The target is bacterial peptide deformylase: MAVRFIREDGDEILRKVSKKVDVIDERIKTLLDDMAETMYAANGVGLAAPQVGVLKRVVVIDVGDGLMELINPEIVEQEGEQIDIEGCLSIPGVAGEVKRPARVVVEALNREGEKITVEGKELLAVALCHEIDHLDGILFTDKVIRFIDEDEMERRRENKRRNKIRQNKG

The starting binder is a nanobody, numbered sequentially along its chain: QVQLVESGGGLVQPGGSLRLSCAASRSLSYFTEVGWYRQAPGKERESVASHFINKKPEYADSVKGRFTISRDNAKNTVYLQMNSLKPEDTAVYYCTTKYGYSPFGSWGQGTQVTVSS

All structures and outcomes here are computed predictions, untested by experiment.

The binder's S29 hydrogen-bonds to target E122, and its S102 rests against target I85. Do S29E and S102G together make it a weaker binder? Yes, it is predicted to be weaker, so both swaps are dropped. G102 forms a backbone hydrogen bond with I85, but E29 puts a negative charge beside E122. Repulsion is a likely cause, though neither swap is tested alone.

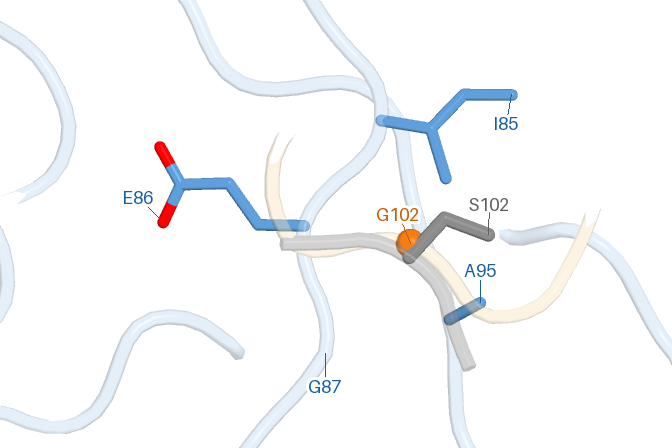
S102G near target I85 and G87, with the old side chain gray, the new one orange and target residues blue. In every panel, a dashed line is a polar contact in that particular model; a bond that most other predictions lack is treated as absent in the text.

In CDR2, binder N54 touches target Y40 and D62 and hydrogen-bonds to the G44 and D62 backbones. Does the N54Y variant hold onto the target as well as before? Yes, and the prediction is better still, making this the best design so far. The tyrosine keeps the G44 bond and lies against Y40, N43 and D62. Its broad ring probably repays the loss of the D62 bond and of binder K55's contacts with Y40.

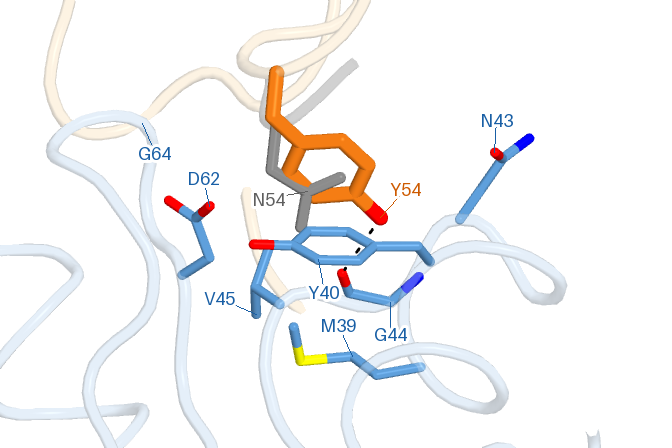
N54Y among target Y40, N43, G44 and D62.

Binder I53 sits against target V63 and G64. Is I53Y likely to make the binder stickier? No, it is expected to be far less sticky, and isoleucine stays. Y53 keeps both contacts and hydrogen-bonds to the target's D62 backbone, but the binder shifts and CDR1 loses its bonds to target E122 and Q82. The ring seems to fit only by displacing the binder.

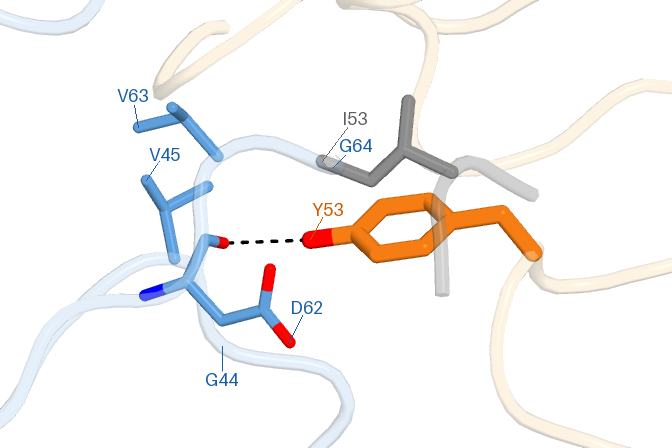
I53Y beside target D62, V63 and G64.

In which direction does binding move when I53Y, at the target's V63 and G64, is paired with S29N, replacing a serine bonded to target E122? Sharply downward in the prediction, so neither is kept. The binder again shifts and loses those CDR1 bonds, leaving its N29 grazing target V63, G64 and D65. The resemblance to the previous variant points to Y53.

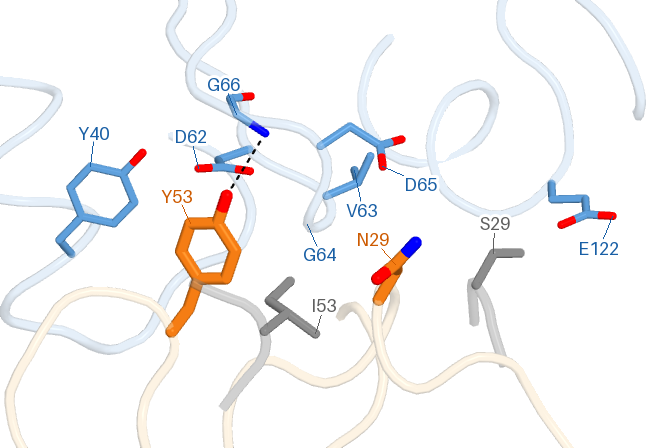
I53Y and S29N with target D62, V63, G64, D65 and E122.

Does S29N alone, changing that same partner of target E122, strengthen or weaken the complex? It does neither: predicted binding is about the same, and the swap is not adopted. Although the binder shifts, its N29 still hydrogen-bonds to E122, suggesting that either small, neutral, polar side chain can serve.

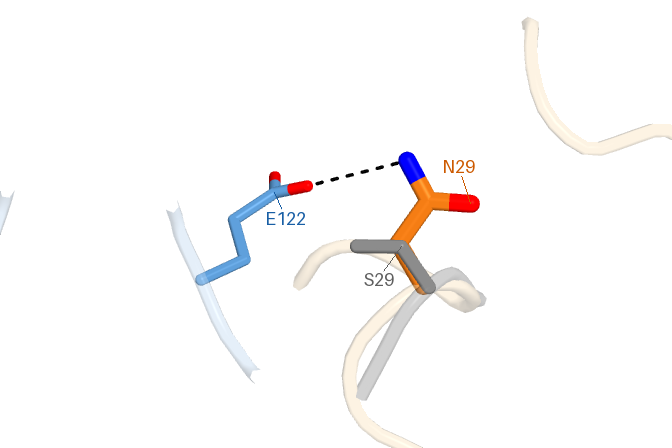
S29N next to target E122.

Binder S27 bonds to target E122, Y30 bonds to target Q82, I53 touches target V63 and G64, and F104 nestles among target I85, A95, I148, M153 and R156. Do S27R, Y30F, I53Y and F104T impair binding? Yes, predicted binding is badly impaired, and the set is discarded. The binder cannot be placed reliably, so there are no contacts to interpret. I53Y is already costly alone, and threonine may cover F104's largely hydrophobic patch poorly.

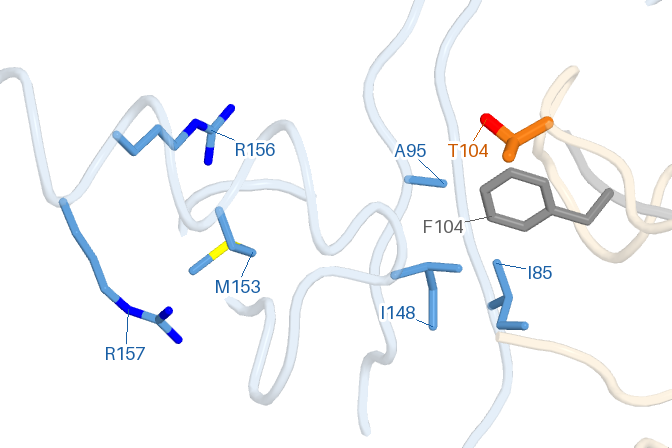
F104T with target I85, A95, I148, M153 and R156.

Binder F52 leans on target N43, while S29 bonds to target E122. Would S29N with F52I make a weaker binder? Not weaker, just about equivalent in the prediction, so the best design so far stands. The binder shifts, N29 keeps the E122 bond, and I52 only brushes N43, whose backbone gains a hydrogen bond from binder Y54. A ring at position 52 appears dispensable.

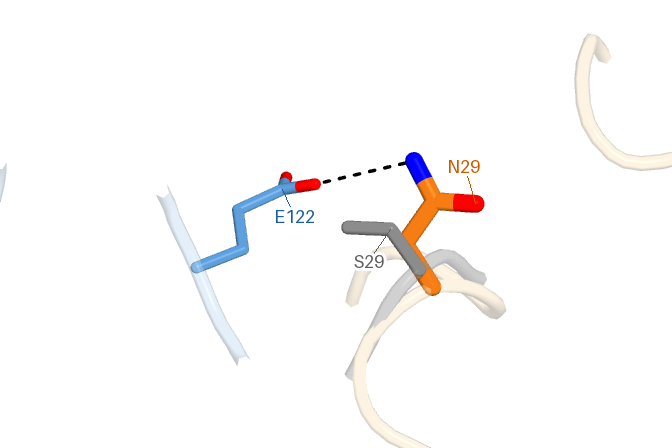
S29N beside target E122.

Binder T32 touches target V45, and S102 touches target I85. With T32S and S102A alongside S29N and F52I, does the variant still hold on as well? Yes, it is modelled to hold on better, and all four swaps enter the best design so far. N29 both bonds to and rests against target E122, and I52 meets target N43, while S32 and A102 make only glancing contact. Binder R26 and Y54 gain bonds to the target's I83 and N43 backbones, respectively. Smaller side chains may let the loops settle, but no single swap can take the credit.

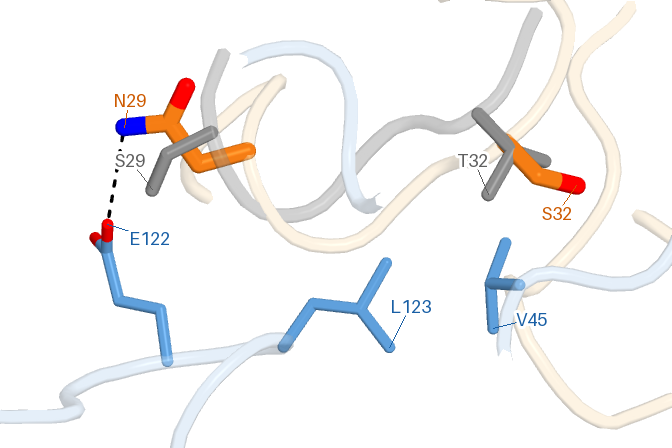
S29N and T32S with target V45, E122 and L123.

Binder Y30 bonds to target Q82 and touches E122, while Y54 lies against target Y40, N43, G44 and D62. Are Y30R and Y54N likely to make the binder stickier? No, it is predicted to be much less sticky, and both are dropped. R30 gains a salt bridge to target D84 and N54 recovers its original contacts, but binder R26 and N29 lose their hydrogen bonds to the target. Undoing the helpful tyrosine probably explains part of the fall, and disturbing CDR1 may add to it.

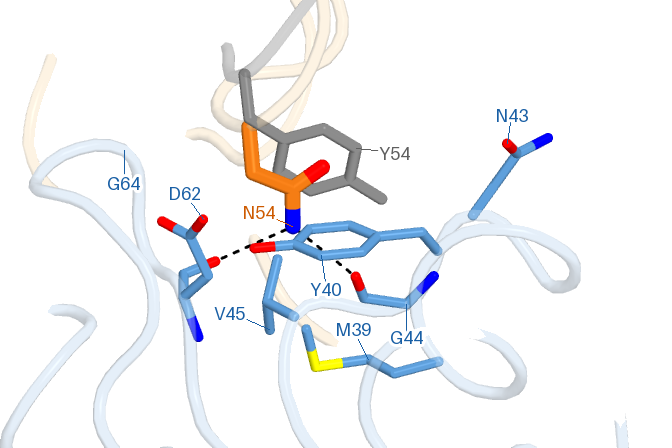
Y54N among target Y40, N43, G44 and D62.

Binder Y30 contacts target Q82 and E122, and I53 contacts target V63 and G64. Which way do Y30W and I53L push binding? Steeply downward, by the prediction, so neither stays. The binder shifts, with W30 also reaching target D84, L123 and V126, while L53 loses V63. Extra bulk at 30 or altered branching at 53 could be responsible; touching more residues does not ensure a better fit.

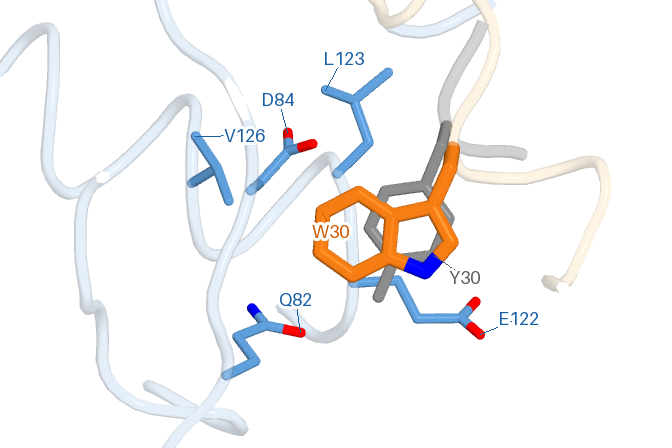
Y30W with target Q82, D84, E122, L123 and V126.

In CDR3, Y101 fills a pocket of target V45, E86, L123, V126, A127 and H130, hydrogen-bonding to E131 and the G87 backbone. Binder F104 covers the patch around target I148. Do Y101T and F104W strengthen or weaken the complex? They greatly weaken the modelled complex and are discarded. T101 retains only V45 and G87, and in the shifted binder W104 trades target I85 and R156 for D149 and E150. Emptying the pocket is probably the larger cost, although the swaps are not separated.

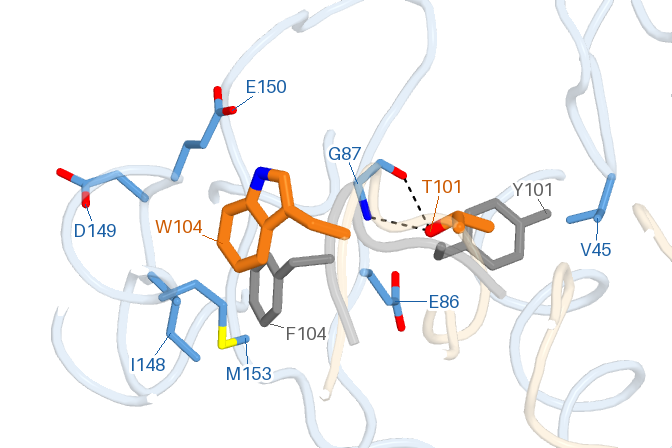
Y101T and F104W with target V45, G87, I148 and M153.

Binder N29 and Y30 both meet target E122, S32 grazes target V45, and Y101 occupies the pocket. Does combining N29S, Y30T, S32F and Y101W impair binding? Yes, severely in the prediction, and none is kept. No dependable bound arrangement emerges, so contacts cannot explain why. Crowding by the larger rings at 32 and 101 is one possibility.

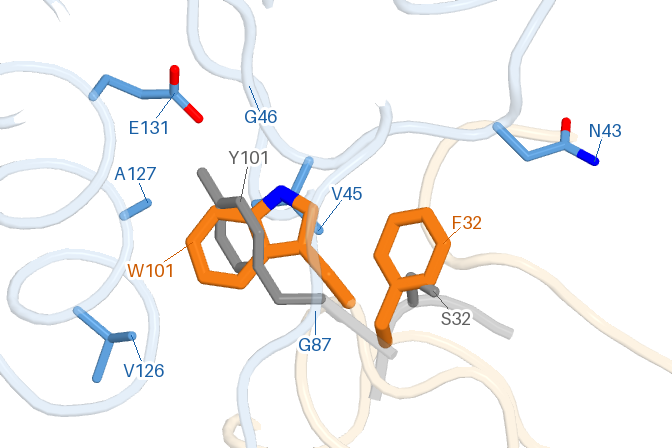
Y101W and S32F with target V45, V126, A127 and E131.

Binder S27 hydrogen-bonds to target E122. Might S27K make this a weaker binder? Yes, the computed binding is weaker, so serine stays. K27 forms a salt bridge with E122, but the binder shifts: its N29 leaves E122 for target G64 and D65, and its R26 loses the bond to target I83. The charge pair apparently costs more in neighboring contacts than it supplies.

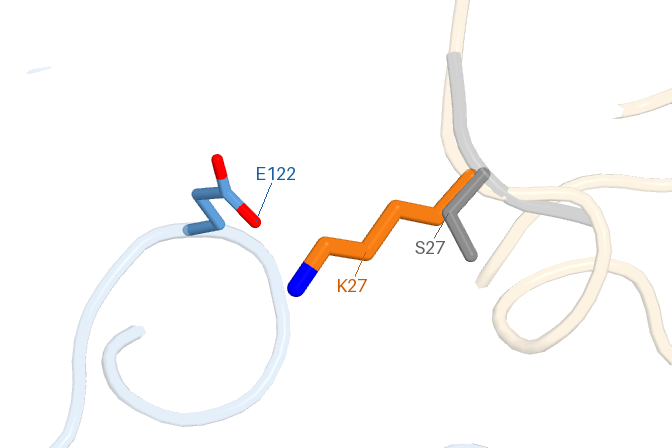
S27K beside target E122, with the old binder laid onto the new pose.

Binder Y30 hydrogen-bonds to target Q82, and G105 just skims target R156. Does a variant with Y30F and G105L hold on as well as before? Yes, and it is expected to hold better, becoming the best design so far. F30 gives up the hydrogen bond but stays against target Q82 and E122, while L105 finds no lasting contact. The binder shifts, bringing its Y99 against target D84 and its P103 against target A95. The benefit may come from reseating CDR3, but the contacts do not show which swap is responsible.

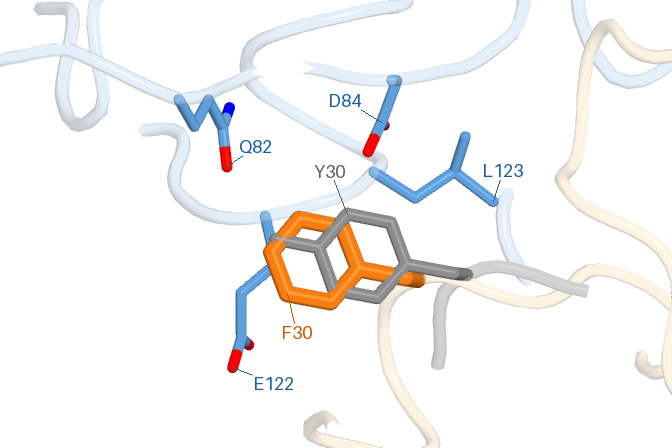
Y30F with target Q82, D84, E122 and L123.

Binder Y99 lies against target D84 and I85, and Y101 reaches through the pocket to target E131. Are Y99E and Y101I likely to make the binder stickier? No, it is predicted to be far less sticky, and both are rejected. E99 brings a like charge close to D84, while I101 loses the E131 bond and contact with target L123 and A127. Repulsion and an underfilled pocket plausibly both contribute.

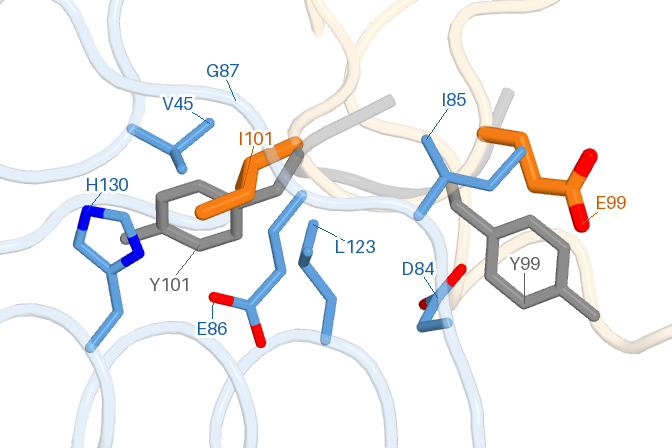
Y101I and Y99E with target V45, D84, I85, G87 and H130.

The best design overall carries S29N, Y30F, T32S, F52I, N54Y, S102A and G105L. It has a confidently modelled interface and is predicted to bind far better than the starting nanobody.

Its sequence is: QVQLVESGGGLVQPGGSLRLSCAASRSLNFFSEVGWYRQAPGKERESVASHIIYKKPEYADSVKGRFTISRDNAKNTVYLQMNSLKPEDTAVYYCTTKYGYAPFLSWGQGTQVTVSS

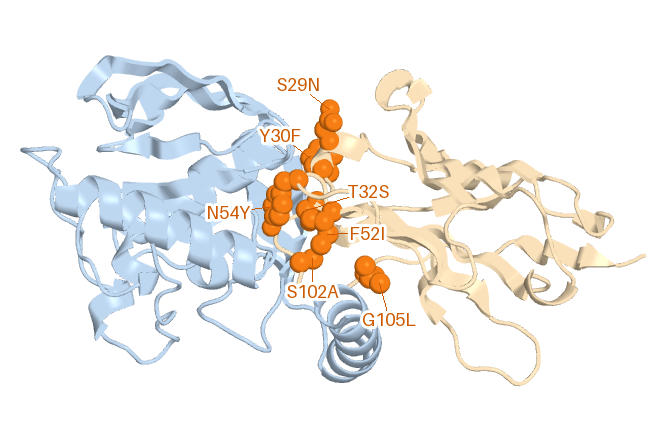
The whole final complex, with the target pale blue, the binder pale orange and side chains that differ from the start as orange spheres.

The predictions favor a binder anchored by tyrosine at 101, whose ring fills the pocket while its hydroxyl reaches target E131. Around it, they favor Y99 against target D84 and I85, and F104 on the hydrophobic patch of target I85, I148 and M153. Every variant replacing these aromatics fares much worse, though always with more than one swap present.

In CDR2, the clearest predicted gain is tyrosine at 54, spread across target Y40, N43, G44 and D62. Isoleucine suits binder position 53, against target V63 and G64, while 52 accepts isoleucine or phenylalanine. In CDR1, small, neutral hydrogen-bonding side chains at 27 and 29 suit target E122, and a six-membered ring at 30 needs no hydroxyl. Small residues at 32 and 102, and leucine at 105, are favored only as parts of combinations.

The predictions argue against acidic side chains near target E122 or D84, tyrosine at binder position 53, and long basic residues at 27 or 30, whose salt bridges can come at the expense of neighboring hydrogen bonds.